# An antibody Fv against a Frankia protein

## The starting design and how it sits

The starting design is an antibody Fv set against strands and loops of a pyridoxamine 5'-phosphate oxidase N-terminal domain-containing protein from Frankia.

Target sequence: MTLIPETHRDLAQNAEVAILTTLGPDGAPQTTAVGYLLDDGVFRISVSSDKQKLKNLQRTPQCSLFLLDITNVYRTVEVRGTAEVILDDDYTWAAKIAESRGRTADDIRKLTPPGEHRYSIAVTPTKVNTFG

Starting design: VH: QVQLVQSGAEVKKPGASVKVSCKGSGYTSLIALIHWVRQAPGQRLEWIGEILIILGLPRYNQKFKGRVTLTVDISASTAYMELSSLRSEDTAVYYCARADLKDPSDFIWGQGTLVTVSS VL: DVVMTQSPLSLPVTPGEPASISCRSSQSFDNPDSSMLFNWYLQKPGQSPQLLIYGASNRASGVPDRFSGSGSGTDFTLKISRVEAEDVGVYYCMQLLQLPRTFGQGTKVEIK

Nothing here has been assayed; all structures and effects on binding are a model's predictions. Numbering runs sequentially along each chain. Antibody residues are labelled heavy or light, and all others belong to the target.

Heavy Ile31 and CDR-H2 cover a largely hydrophobic patch formed by Val17, Ile19, Thr31, Phe66 and Leu68. Both chains surround Tyr74, on a target loop, while CDR-L1 meets the target's C-terminal Phe131 and Gly132. This design is the current lead as the trials begin.

## CDR-H3 and the surrounding loops

Q: Trial 1 makes heavy A99Q/K102M in CDR-H3. Heavy Ala99 only grazes Tyr74, and heavy Lys102 rests on Phe66. How does the complex respond?

A: The pair is predicted to stabilize the complex, and this variant becomes the current lead. Heavy Gln99 packs against Tyr74 and hydrogen-bonds to it, displacing heavy His35 from both roles. Heavy Met102 touches Phe66 and Glu78, heavy Leu101 leaves Phe66, and light Asp33 gains a hydrogen bond to the Gly132 backbone. Glutamine's reach and methionine's nonpolar chain may both suit these aromatic partners.

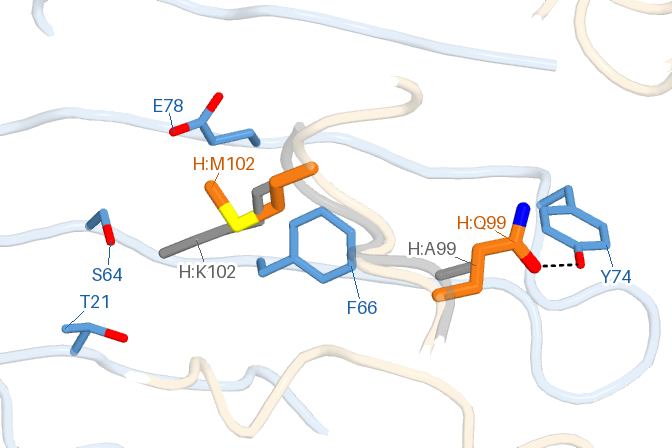
Heavy A99Q/K102M near Phe66, Tyr74 and Glu78, with old side chains gray, new ones orange and target residues blue. The close-ups each come from a single predicted structure, whose polar contacts are dashed; the discussion ignores those that don't recur across predictions.

Q: Trial 2 combines heavy L101Q with light D33E. Heavy Leu101 lies against Tyr74, while light Asp33 contacts Phe131 and Gly132 and hydrogen-bonds to the latter's backbone. What follows?

A: Predicted affinity decreases sharply, and the mutations are dropped. No reliable pose emerges, so contacts cannot explain the loss. Added polarity beside Tyr74 or an overlong acid at the C-terminus could be responsible.

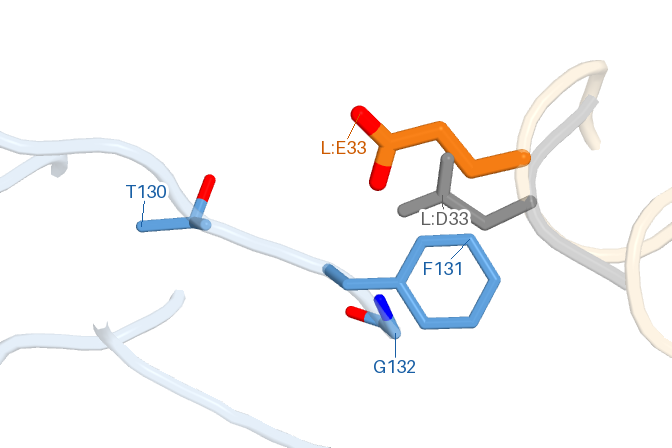
Light D33E beside Thr130, Phe131 and Gly132.

Q: Trial 3 introduces heavy L52W/Q99F. Heavy Leu52 touches Leu68, and heavy Gln99 hydrogen-bonds to Tyr74. How do aromatic replacements fare?

A: The variant scores far below the current lead and is set aside. Its placement is uncertain, but phenylalanine cannot supply glutamine's hydrogen bond, and either ring may crowd the interface.

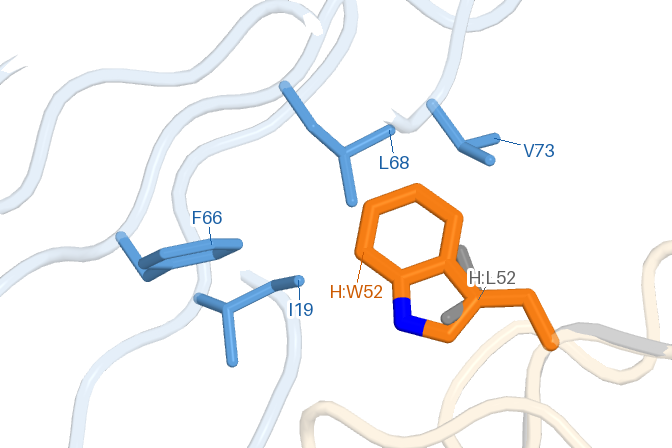
Heavy L52W laid onto the earlier design's pose, near Ile19, Phe66, Leu68 and Val73.

Q: Trial 4 joins heavy I31Y/I54T to light R101L. Both isoleucines contact Ile19, heavy Ile31 also meets Phe66, and light Arg101 lies against Tyr74. What is the effect?

A: Predicted binding is much weaker, so the current lead stays. Without a dependable structure, one can only suggest that polar groups suit the patch around Ile19 poorly, or that leucine cannot replace arginine beside Tyr74.

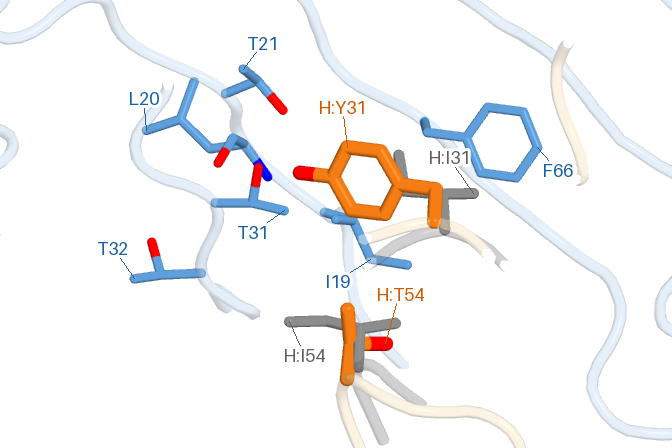
Heavy I31Y/I54T superimposed on the earlier design's pose, with Ile19, Thr31 and Phe66.

## Around the target's Phe131

Q: Trial 5 makes heavy D100L/P104F and light M36Q. Neither heavy Asp100 nor heavy Pro104 touches the target consistently, and light Met36 rests on Phe131. Which way does the prediction move?

A: Predicted affinity increases, and all three mutations carry forward. Heavy Phe104 contacts both Tyr74 and Phe131, light Gln36 stays on Phe131, and heavy Leu100 finds no lasting partner. The ring bridging the target's aromatics is a plausible cause, though its effect is not isolated.

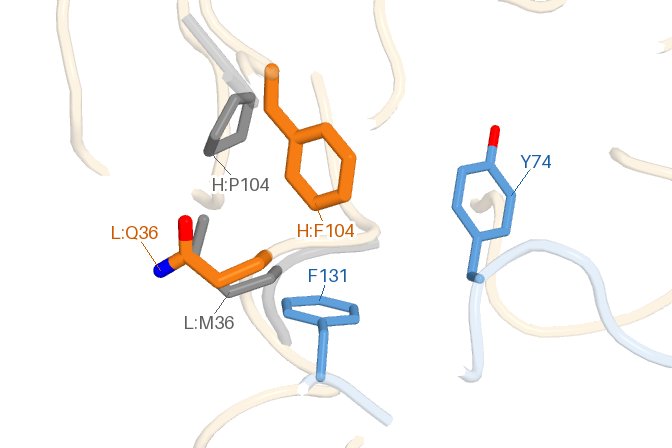
Heavy P104F and light M36Q with Tyr74 and Phe131.

Q: Trial 6 makes light D30L/Q36M in CDR-L1. Light Asp30 has no persistent target contact, and light Gln36, which reverts to methionine, touches Phe131. What results?

A: There is a predicted gain, making this the current lead. Light Met36 sits on Phe131, light Asp33 gains packing against Gly132, and light Leu30 makes no stable contact. Methionine may suit the nonpolar ring better, or leucine may influence the loop indirectly; the contacts do not decide between them.

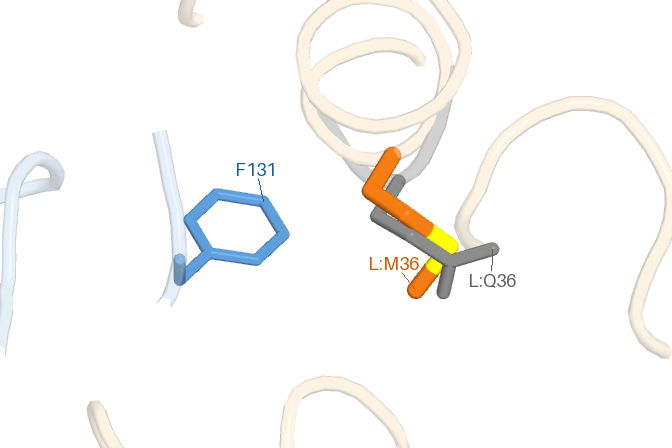
Light Q36M next to Phe131.

## The heavy chain at Tyr74 and the strands

Q: Trial 7 tests heavy L33M/Q99W. Heavy Leu33 contacts Val73 and Tyr74, and heavy Gln99 both packs against and hydrogen-bonds to Tyr74. How does the variant compare?

A: These mutations are predicted to destabilize the complex greatly and are not kept. The binding geometry is unresolved, although tryptophan may be too bulky for glutamine's place.

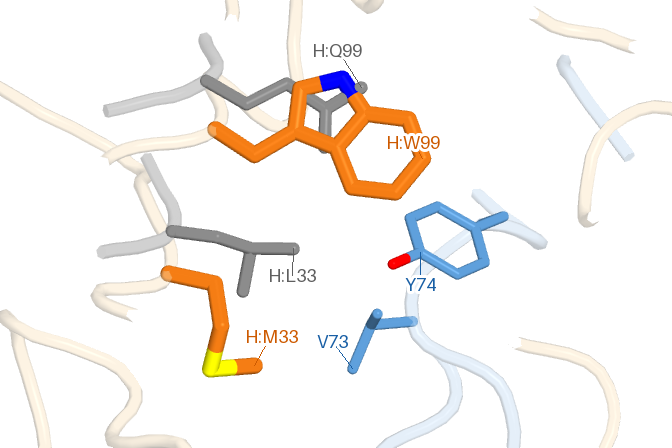
Heavy L33M/Q99W beside Val73 and Tyr74.

Q: Trial 8 makes heavy Q99F/M102Y, replacing the glutamine bonded to Tyr74 and the methionine against Phe66 and Glu78. What happens?

A: A large predicted loss leaves the current lead in place. No trustworthy pose is available. Heavy Q99F also appears in trial 3, which casts suspicion on it, but it is never tested alone.

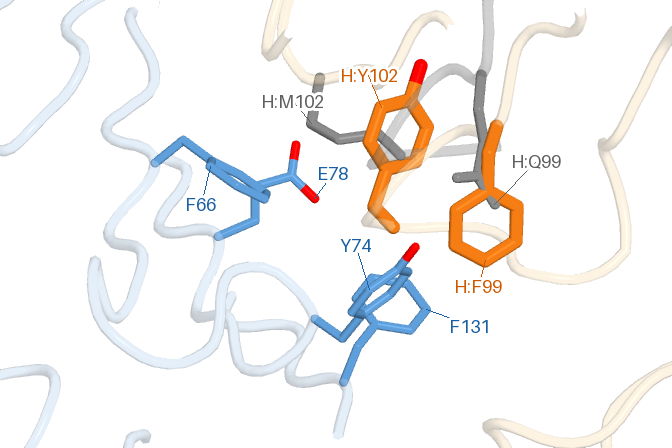
Heavy Q99F/M102Y among Phe66, Tyr74, Glu78 and Phe131.

Q: Trial 9 tries heavy L52F/Q99M, where heavy Leu52 meets Leu68 and heavy Gln99 hydrogen-bonds to Tyr74. Where does it score?

A: It scores far below the current lead and is discarded. Heavy Phe52 reaches Ile19 as well as Leu68, while heavy Met99 retains packing on Tyr74 without the hydrogen bond. That bond may matter more than added hydrophobic contact, though the ring could also fit poorly.

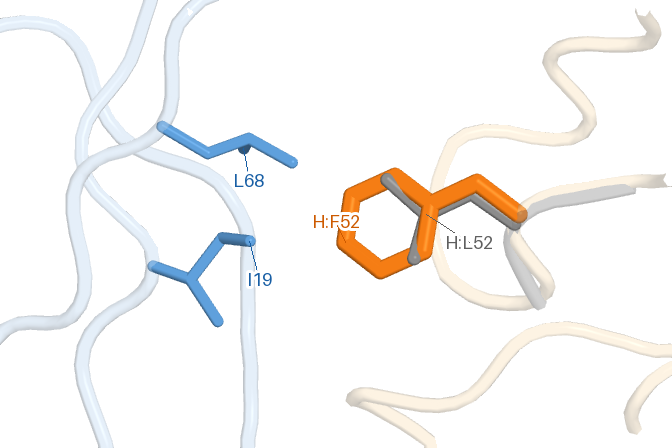
Heavy L52F with Ile19 and Leu68.

Q: Trial 10 combines heavy L30P/F104M with light L99V. Heavy Leu30 brushes Thr31, heavy Phe104 spans Tyr74 and Phe131, and light Leu99 has no regular target partner. What is predicted?

A: Predicted binding is far weaker, and the current lead stands. Heavy Pro30 settles on Thr31, heavy Met104 keeps both aromatic partners, and heavy His35 regains its packing and hydrogen bond with Tyr74. However, heavy Ile54 loses Thr31, and light Asp33 loses Phe131 and its bond to the Gly132 backbone. Shifted loops or the missing ring may account for the cost.

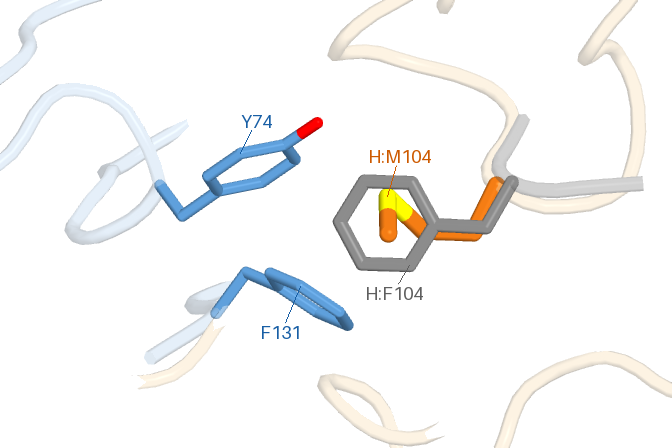
Heavy F104M beside Tyr74 and Phe131.

Q: Trial 11 makes heavy L52D/L55G/L57V in CDR-H2. These leucines touch Leu68, Val17 and Ile70, respectively. How does predicted affinity change?

A: Predicted affinity decreases steeply, so the leucines remain. The variant cannot be placed reliably. Shortening these side chains and setting a charge beside Leu68 probably undermines hydrophobic packing.

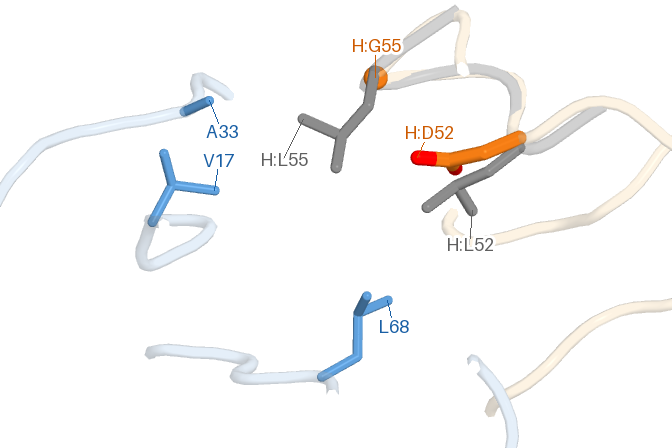
Heavy L52D/L55G overlaid on the earlier design's pose, near the target's Val17, Ala33 and Leu68.

## Where the two chains meet the target

Q: Trial 12 pairs heavy L33Y with light L37V/R101V. All three original residues touch Tyr74; heavy Leu33 also meets Val73, and light Leu37 meets Phe131. What is the outcome?

A: The predicted loss is large, and none of the mutations is retained. With no settled pose, the cause is unclear, but resizing several neighbors of Tyr74 could spoil its pocket.

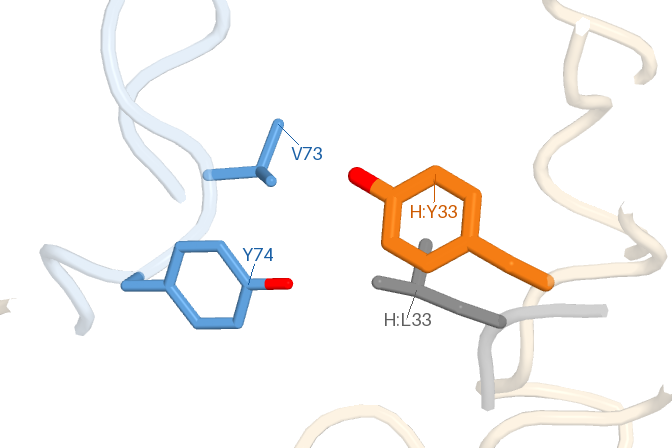
Heavy L33Y next to Val73 and Tyr74.

Q: Trial 13 makes heavy I54M and light L37F. Heavy Ile54 rests on Ile19 and Thr31, and light Leu37 on Tyr74 and Phe131. How does this pair fare?

A: It is predicted to destabilize the complex severely and is dropped. The structure is too uncertain to interpret. Losing isoleucine's branched shape or crowding the target's aromatics might be to blame.

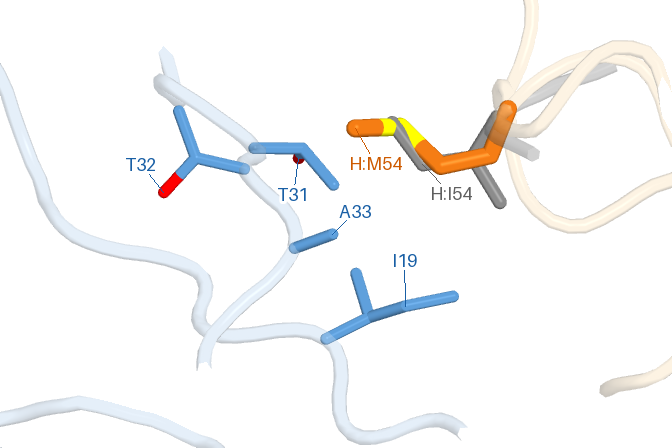
Heavy I54M near the target's Ile19, Thr31, Thr32 and Ala33.

Q: Trial 14 introduces light L37F/R101Y. Light Leu37 contacts Tyr74 and Phe131, and light Arg101 flanks Tyr74. What do rings do here?

A: The variant scores far below the current lead, which is unchanged. No credible pose shows why. Every variant altering either position shows a large predicted loss, suggesting limited tolerance, although other mutations always accompany the change.

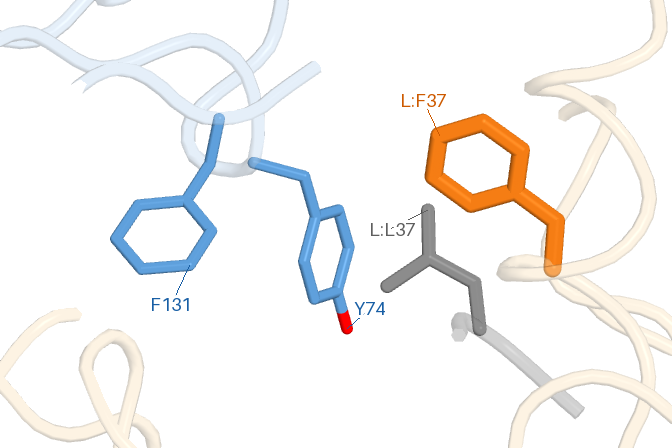
Light L37F with Tyr74 and Phe131.

## The whole interface

The best design comes from trial 6 and carries heavy A99Q/D100L/K102M/P104F and light D30L. Its predicted binding is much stronger than the starting design's, and its interface is modelled with confidence.

Final design: VH: QVQLVQSGAEVKKPGASVKVSCKGSGYTSLIALIHWVRQAPGQRLEWIGEILIILGLPRYNQKFKGRVTLTVDISASTAYMELSSLRSEDTAVYYCARQLLMDFSDFIWGQGTLVTVSS VL: DVVMTQSPLSLPVTPGEPASISCRSSQSFLNPDSSMLFNWYLQKPGQSPQLLIYGASNRASGVPDRFSGSGSGTDFTLKISRVEAEDVGVYYCMQLLQLPRTFGQGTKVEIK

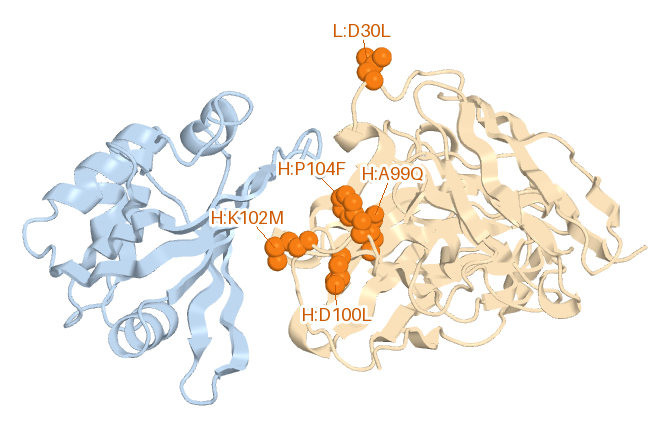
The final complex, with the target pale blue, the binder pale orange and side chains that differ from the start as orange spheres.

The predictions favor enclosing Tyr74 with a hydrogen-bonding glutamine at heavy 99, supported by heavy Leu33 and Leu101 and light Leu37, Leu96 and Arg101. They also favor an aromatic bridge to Phe131 at heavy 104, methionines at heavy 102 and light 36, and the short light Asp33 at Gly132. The hydrophobic patch and nearby Ile70 appear best served by branched aliphatic side chains at heavy 31, 52, 54, 55 and 57, with heavy Arg59 bonding to the Ile70 backbone.

The predictions disfavor combinations that replace heavy Gln99 with a hydrophobic residue, shorten or polarize the aliphatic contacts, or put rings at heavy 31, 33, 52 or 102 or light 37 or 101. Because every trial changes several residues, each single-position preference remains an inference.